The target is an archaeal HTH cro/C1-type domain-containing protein: MQMLCEKLAKFSIPAVRIAVSDTLYGNYKFSQETIASKLGVAQPAVYKYLRGKYSERVSMVTNFIKSNGIHEPIAKAIISGSDTLKVQEMIERLASSRKVSAYCNSLIKSGK

The starting design is a 93-residue minibinder: SRKKIKRLISRLKEFINDFYKKYEEELKNKRFAELFDSLVDLLDELMFLSSKESVKKRVKEARKEFKENFSSKLSKEIDEIFDHFEEIVELLS

Predicted starting complex, target first:
């Protein structure tokens, strides 16, 4: 079993970022460069997020996040002009939340 | 401190953005693109890795592979990127 910090780095944080990116790009027509700036990530990370260049496990966590609307407060904060540090803190908090962590743990235990 | 680490990560993102734009043609090469994708993944994971030694090992391995697969004209920029990675690793405990 991977440690919690590694689960956050490999699955939960990327999954939240992907869900937010999909919303900003698809629904609000933000450029990939603007999305990267708002998320505080390198531009090529957003290119990967939007092209589906991530593991099946990240994809499953992303779908869980989207289905439960967990990413929506972060998208709203970005649209409202929150700074990058605030957005990053929100992402970390929601990615480490009990709900997301429990789902990630269930996937790891099931071998998926 | 966490604030200093975030500033260093921000500078590393700038280097990676500049590198990505500058070497667009090289990124058409599959091996180059794979190595670059792994670098981006490492940056995204940097703050959340549980072991300083694990991160240190990954940075060293990535640095070796980049230098083995790229021309000498990239050497300065590759060194600068990985020097930043190593500085951040030393601040993590």
């Amino acid at each position: 079993m991977q440690m919690l910090c590694e689960k956050l780095a490999k699955f939960s944080i990327p999954a939240v970022r992907i869900a937010v990116s999909d919303t900003l790009y698809g629904n609000y027509k933000f450029s990939q460069e603007t999305i990267a700036s708002k998320l505080g990530v390198a531009q090529p990370a957003v290119y990967k997020y939007l092209r589906g260049k991530y593991s099946e496990r990240v994809s499953m966590v992303t779908n869980f996040i989207k289905s439960n609307g967990i990413h929506e407060p972060i998208a709203k904060a970005i649209i409202s002009g929150s700074d990058t540090l605030k957005v990053q803190e929100m992402i970390e908090r929601l990615a480490s939340s009990r709900k997301v962590s429990a789902y990630c743990n269930s996937l790891i235990k099931s071998g998926k | 401190s966490r604030k200093k680490i975030k500033r260093l990560i921000s500078r590393l993102k700038e280097f990676i953005n500049d590198f990505y734009k500058k070497y667009e043609e090289e990124l058409k090469n599959k091996r180059f693109a794979e190595l670059f994708d792994s670098l981006v993944d490492l940056l995204d994971e940097l703050m959340f890795l549980s072991s300083k030694e694990s991160v240190k090992k990954r940075v060293k391995e990535a640095r070796k592979e980049f230098k083995e697969n790229f021309s000498s004209k990239l050497s300065k920029e590759i060194d600068e990127i990985f020097d930043h990675f190593e500085e951040i690793v030393e601040l993590l405990s």

The site has two parts. Binder helices 1 and 2 gather around target P44, within a stretch running from G40 to K53. Helix 2 then continues across a helical surface bearing target A9, I13, R17 and E92.

All structures and binding changes here are computational predictions, not experimental observations. Each variant is made from the incumbent, the best design so far.

## Variant 1: F48Y

Binder F48, in helix 2, rests against target A9, I13 and E92. Predicted binding after F48Y is about the same, so the starting design remains the incumbent. Tyrosine keeps those contacts and hydrogen-bonds to E92. The new bond may only repay the cost of taking both groups away from water.

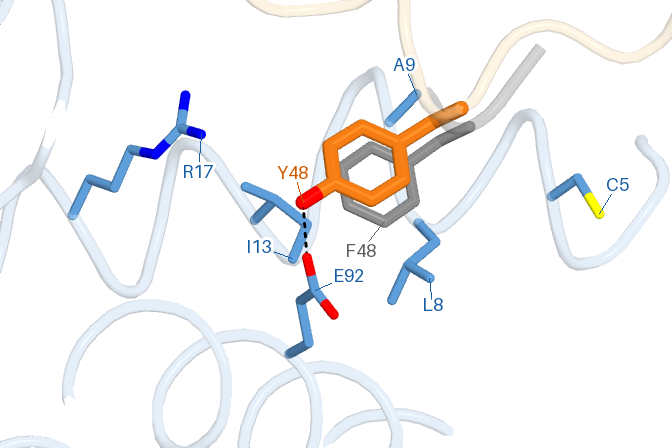
F48Y with target A9, I13, R17 and E92, showing the old side chain in gray, the new in orange and target residues in blue. These views use one predicted model apiece and draw its polar contacts as dashes; some don't hold up in repeat predictions, and the text doesn't count them.

## Variant 2: K13Q

In helix 1, binder K13 touches target G40 and V41 and hydrogen-bonds to the G40 backbone. The K13Q variant's modelled grip is hardly tighter or looser than before, and lysine stays. Glutamine preserves the bond while lying against V41 and A42, suggesting that a positive charge is dispensable here.

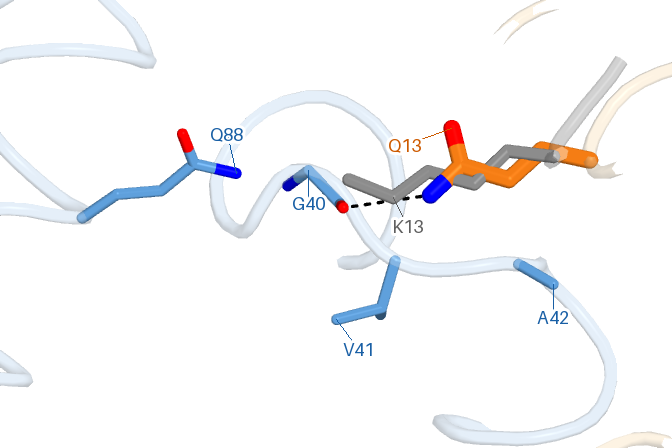
K13Q beside target G40, V41 and A42.

## Variant 3: F36L

Binder F36, in helix 2, leans on target P44. The short version for F36L: much worse predicted binding, so it is dropped. The variant cannot be placed reliably on the target. Aromatic rings pair well with proline, and the smaller, aliphatic leucine probably cannot reproduce that fit.

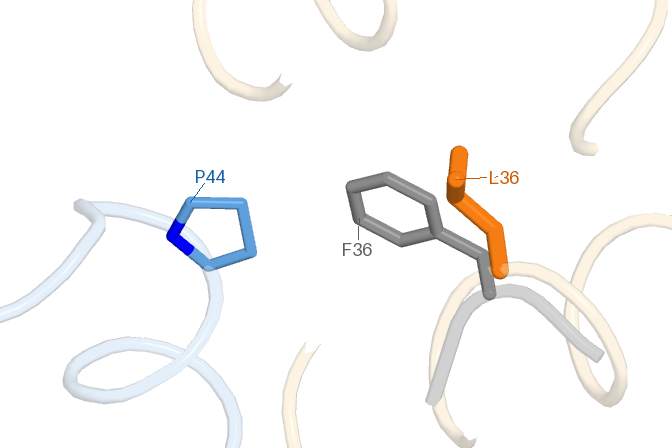
F36L next to target P44.

## Variant 4: N17L

Binder N17, in helix 1, contacts target Q43 and hydrogen-bonds to its backbone. Computed for N17L: far weaker binding, and asparagine is retained. No dependable bound structure emerges. Leucine is similar in size but has no amide, so the missing hydrogen bond is a likely cause.

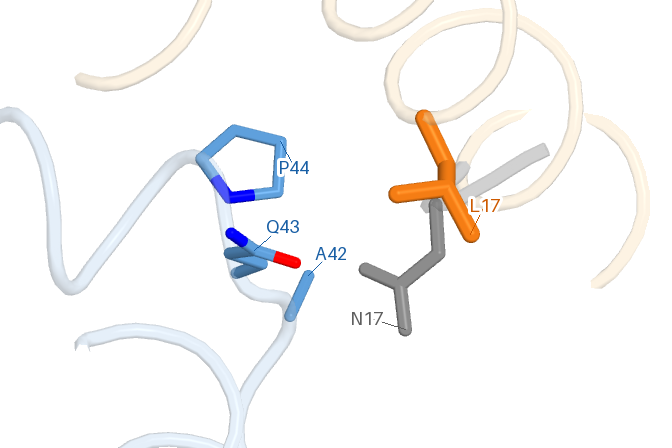
N17L with target A42, Q43 and P44.

## Variant 5: F36W/S50A

Binder F36 meets target P44, while the binder's loop residue S50 grazes target E6. Bearing F36W/S50A, the binder is predicted to bind much less strongly, and neither substitution is kept. Its placement is uncertain. Tryptophan may be too bulky beside P44, although its effect cannot be separated from that of S50A.

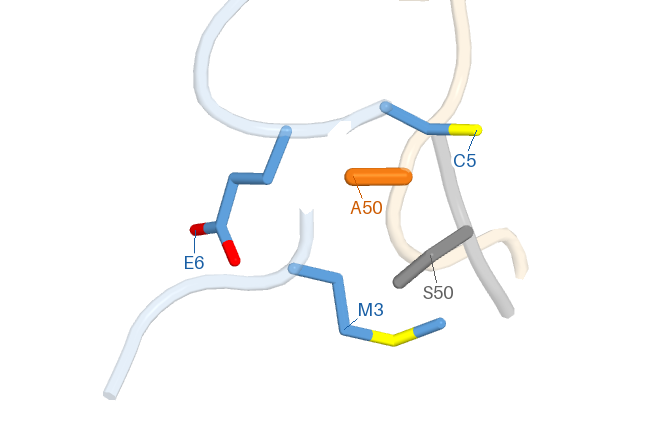
S50A near target M3, C5 and E6.

## Variant 6: E45V/F48Y

In helix 2, binder E45 touches target A9, and binder F48 covers A9, I13 and E92. The computed binding outlook for E45V/F48Y is negative, so the incumbent stands. The new contacts are unresolved. Since F48Y alone changes little, suspicion falls on E45V or the combination; valine branches close to the backbone and tends to suit helices poorly.

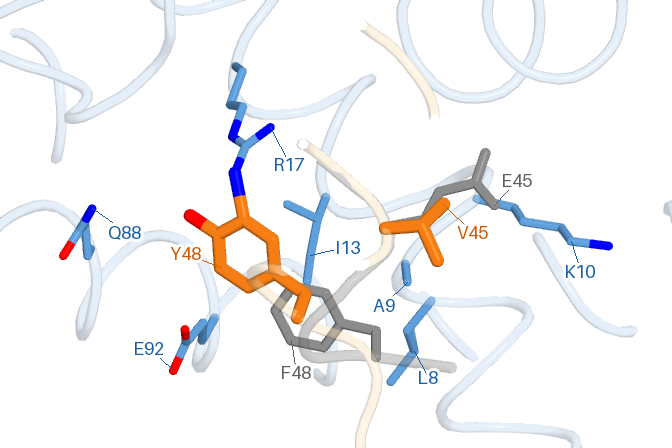
E45V/F48Y with target A9, K10, I13 and E92.

## Variant 7: F36H

Histidine replaces the binder's phenyl ring against target P44. Binding after F36H is predicted to be weaker, and phenylalanine stays. There is no trustworthy complex to inspect. Histidine is aromatic but smaller and more polar, so a ring alone seems insufficient.

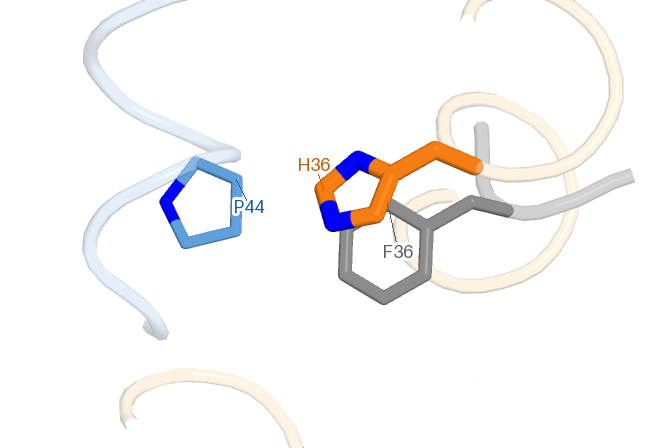
F36H beside target P44.

## Variant 8: I16W

Binder I16 presses on target P44 from helix 1. The I16W variant's expected grip is far looser than before, and it is discarded. How it would sit on the target is unclear. A plausible reading is that the large indole crowds the close packing around the proline.

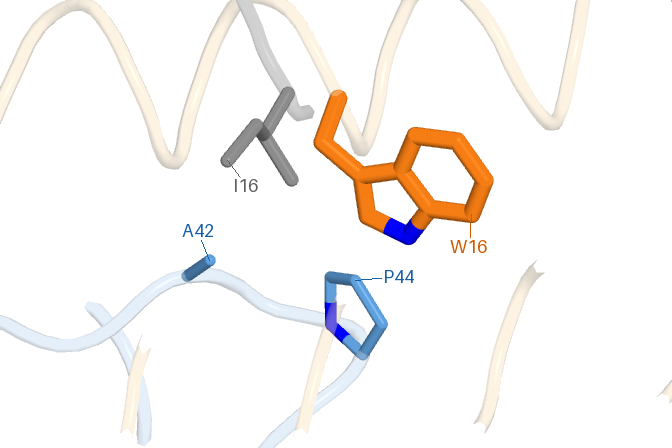
I16W laid onto the earlier design's pose, with target A42 and P44.

## Variant 9: S50R

Binder S50, in the loop after helix 2, only brushes target E6. The short version for S50R: better predicted binding, making this the new incumbent. Arginine itself just skims target Q2 and E6. Elsewhere, binder K13 gains contact with target A42 and binder L49 with E6, while binder R58 approaches the like-charged target K10. Attraction to acidic E6 may help, but these mixed changes offer no clear explanation.

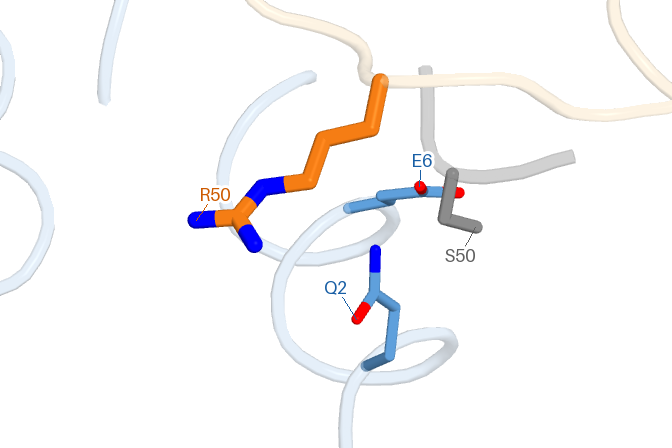
S50R with target Q2 and E6, the old binder laid onto the new pose.

## Variant 10: A33S/F48Y

In helix 2, binder A33 has no lasting target contact, and F48 now lies against target I13, R17 and E92. Computed for A33S/F48Y: tighter binding, and both substitutions carry forward.

Binder S33 lightly touches target K53, and Y48 rests on target A9 and I13. Binder M47 picks up target V41, while binder D37 loses a backbone hydrogen bond to target K48. F48Y alone is roughly neutral in the starting design, but the background now differs, so neither substitution can claim the gain.

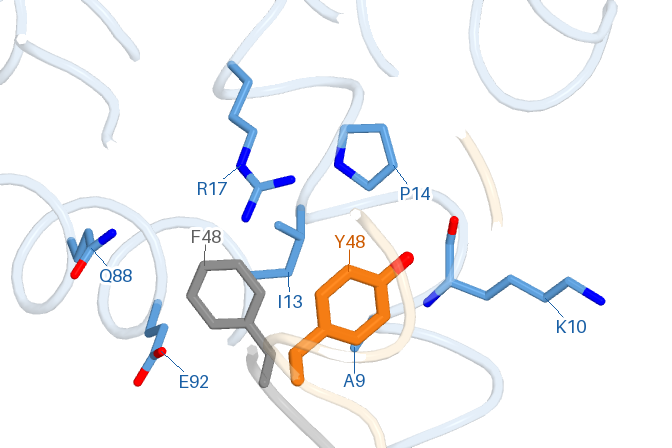
F48Y among target A9, I13, R17 and E92.

## Variant 11: R7K

Binder R7, in helix 1, makes no sustained contact with the target. Bearing R7K, the binder is expected to bind with about unchanged strength, so arginine remains. Lysine also stays clear of the target and keeps the charge, which probably explains the indifference.

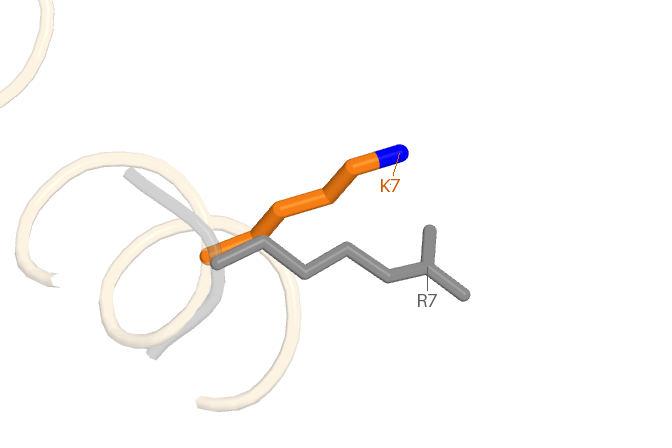
R7K, with no target residue near enough to draw.

## Variant 12: K13N

Binder K13 now lies along target G40, V41 and A42, still bonded to the G40 backbone. The predicted binding outlook for K13N is positive, and the variant becomes the incumbent.

Asparagine keeps the bond and the packing against V41 and A42, and binder I16 also reaches A42. Binder M47 leaves V41, while binder L49 and S51 lose contacts with target E6. Glutamine makes the same direct contacts in variant 2 without benefit, so perhaps the shorter amide lets helix 1 settle closer, though the backgrounds differ.

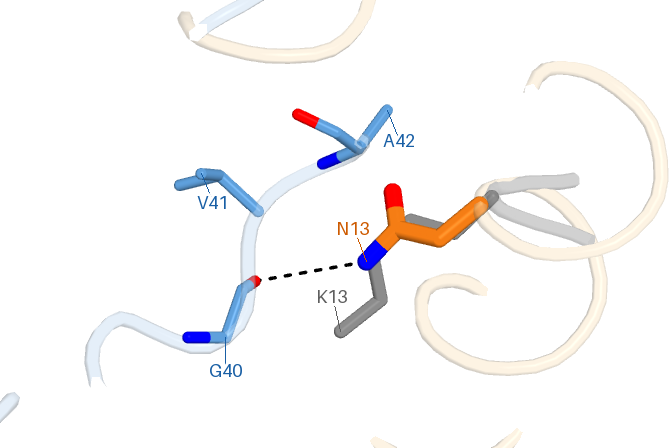
K13N against target G40, V41 and A42.

## Variant 13: D37S

Binder D37, in helix 2, touches target K48 and forms a salt bridge with target K53. Modelled binding after D37S is much weaker, so aspartate stays. Serine hydrogen-bonds to K48, including through backbone, but the salt bridge is gone. Beside these lysines, neutral hydrogen bonding appears to be a poor replacement for negative charge.

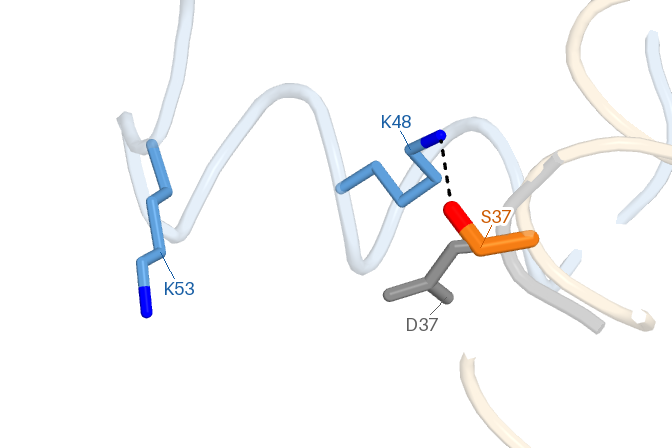
D37S with target K48 and K53.

## Variant 14: D41P/Y48K

Along helix 2, binder D41 forms a salt bridge with target K48, and binder Y48 covers target A9 and I13. The D41P/Y48K variant's predicted grip is far looser than before, and it is set aside. No reliable arrangement is found. Proline removes an acid and may distort the helix, while lysine puts charge where a ring meets a nonpolar patch. Either could be responsible.

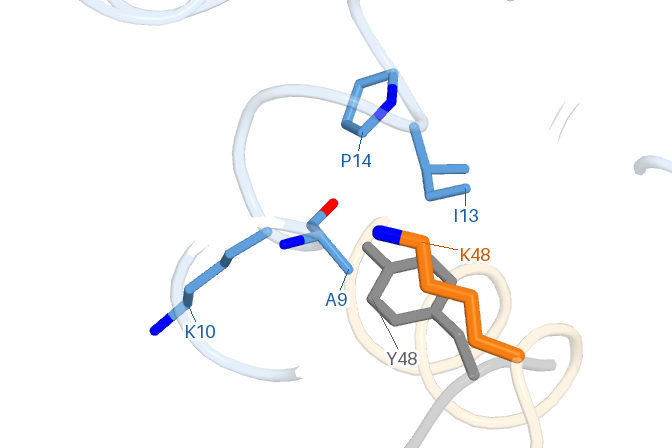
Y48K laid onto the earlier design's pose, with target A9, K10, I13 and P14.

## Variant 15: K6R

Binder K6, early in helix 1, rests on target L85. The short version for K6R: better binding is expected, and it joins the incumbent. Arginine keeps the L85 contact, hydrogen-bonds to target Q88 and forms a salt bridge with target E92. With charge unchanged, its longer reach and broad guanidinium group are the likely advantage. Binder E45 also regains target A9, and binder R50 trades a backbone hydrogen bond to target E6 for packing against C5.

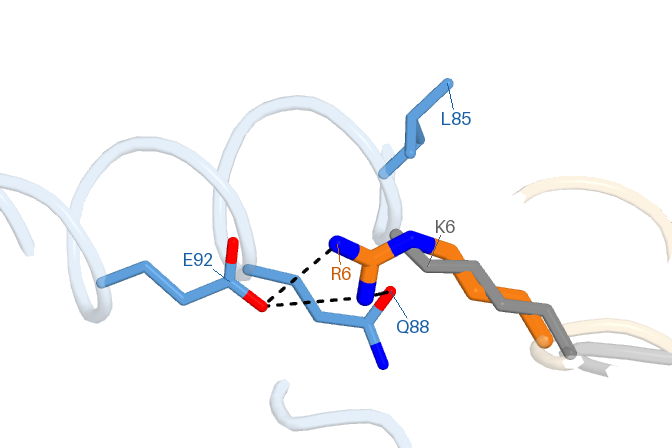
K6R with target L85, Q88 and E92.

## Variant 16: F36L/E77D

Binder F36 sits on target P44, whereas binder E77, in helix 4, has no regular target partner. Computed for F36L/E77D: much weaker binding, leaving the incumbent in place. Neither new residue holds a target contact, and binder V40 loses its contact with target K48. F36L is the probable cause, given its large penalty alone in variant 3.

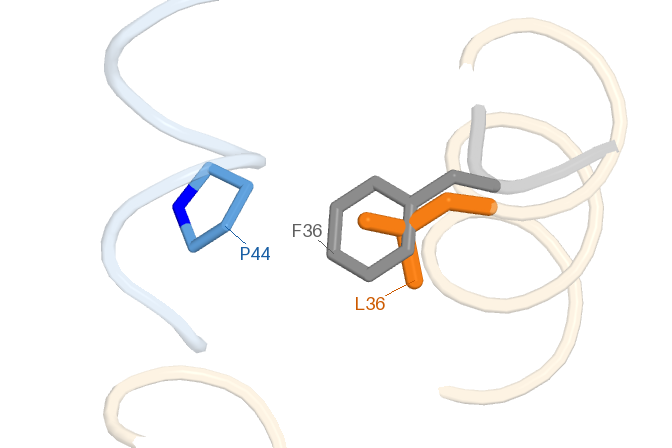
F36L and target P44.

## Variant 17: I16V/N17W

Binder I16 touches target A42 and P44, and its neighbor N17 bonds to the target Q43 backbone. Bearing I16V/N17W, the binder is modelled as binding far less strongly, and the pair is dropped. The bound geometry is undetermined. Valine shortens a packing side chain and tryptophan replaces a compact amide with bulk; either or both may spoil the fit.

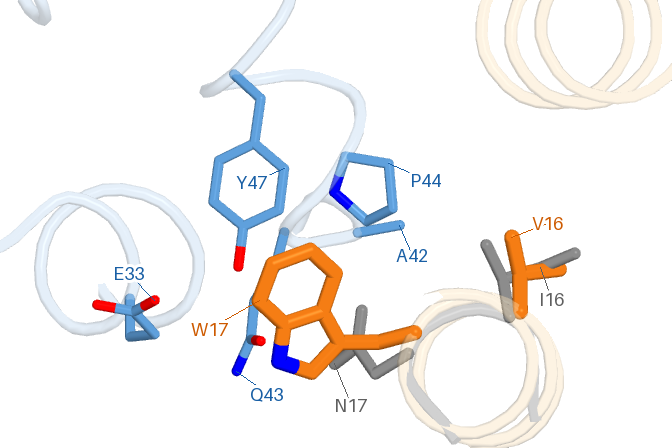
I16V/N17W laid onto the earlier design's pose, with target A42, Q43, P44 and Y47.

## Variant 18: S51D/S54K

Neither binder S51, in a loop, nor S54, in helix 3, consistently touches the target. The computed binding outlook for S51D/S54K is roughly neutral, and both serines stay. D51 finds no partner, while K54 forms a salt bridge with target E6. Ion pairs at an interface's edge often add little because water competes for them, which may apply here.

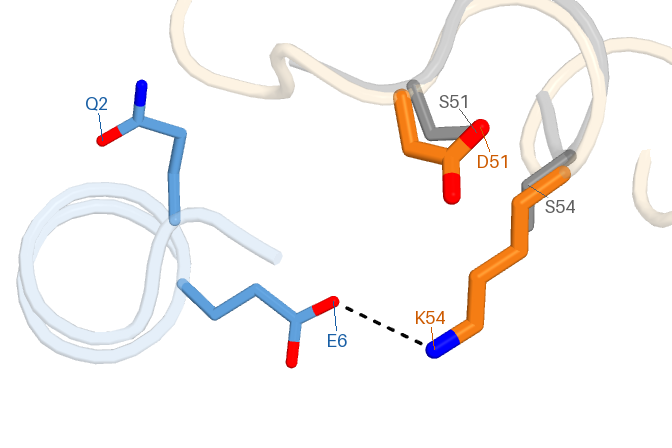
S51D/S54K near target Q2 and E6.

## Variant 19: Y23V

Binder Y23, in helix 1, has no persistent target contact. Predicted binding after Y23V is much weaker, and tyrosine is retained. Valine makes no steady contact either, yet salt bridges from binder R2 to target E92 and from binder D37 to target K53 disappear, as does the packing of binder R50 against target C5. Local contacts do not explain this; tyrosine may support the fold that positions the binding helices.

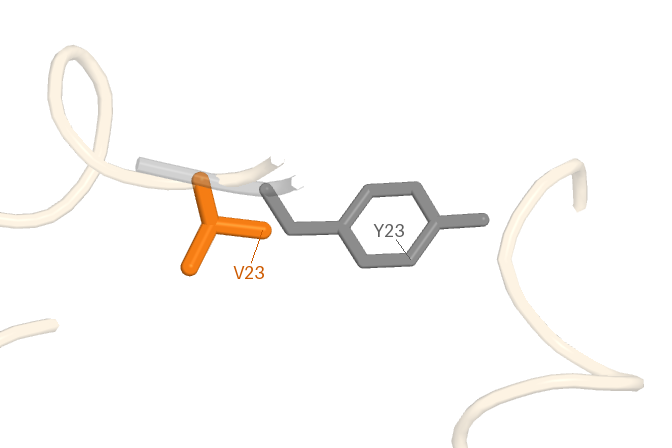
Y23V, with no target residue close enough to show.

## The final design

The best design is variant 15, carrying K6R/K13N/A33S/F48Y/S50R: SRKKIRRLISRLNEFINDFYKKYEEELKNKRFSELFDSLVDLLDELMYLRSKESVKKRVKEARKEFKENFSSKLSKEIDEIFDHFEEIVELLS

It is predicted to bind far better than the starting design, and its interface is modelled with confidence.

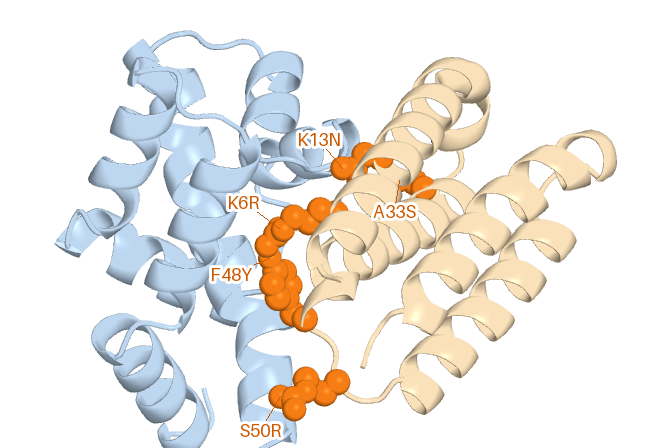
The final complex, with the target pale blue, the binder pale orange and side chains that differ from the start as orange spheres.

## What this target wants

The predictions favor a closely fitted hydrophobic cluster around target P44, supplied by binder I16, Y20, F36 and V40. Phenylalanine is preferred at 36 and isoleucine at 16 among the residues tried. Beside this cluster, they favor short amides at binder 13 and 17 that hydrogen-bond to the target backbone at G40 and Q43.

In the favored design, charges are complementary. Acidic binder D37, D41 and D44 meet target K53, K48 and R17, respectively, though only D37 is tested alone. Binder R2 and R6 meet target E92, with R6 also reaching L85 and Q88. An aromatic ring at binder 48 covers target A9 and I13, and arginine is preferred to serine at 50 for less certain reasons.

The predictions argue against resizing the side chains around target P44, removing the amide at binder 17 or the acid at 37, and shrinking Y23 despite its lack of target contacts. Proline at binder 41, valine at 45 and lysine at 48 are also suspect, although each appears only in a paired substitution.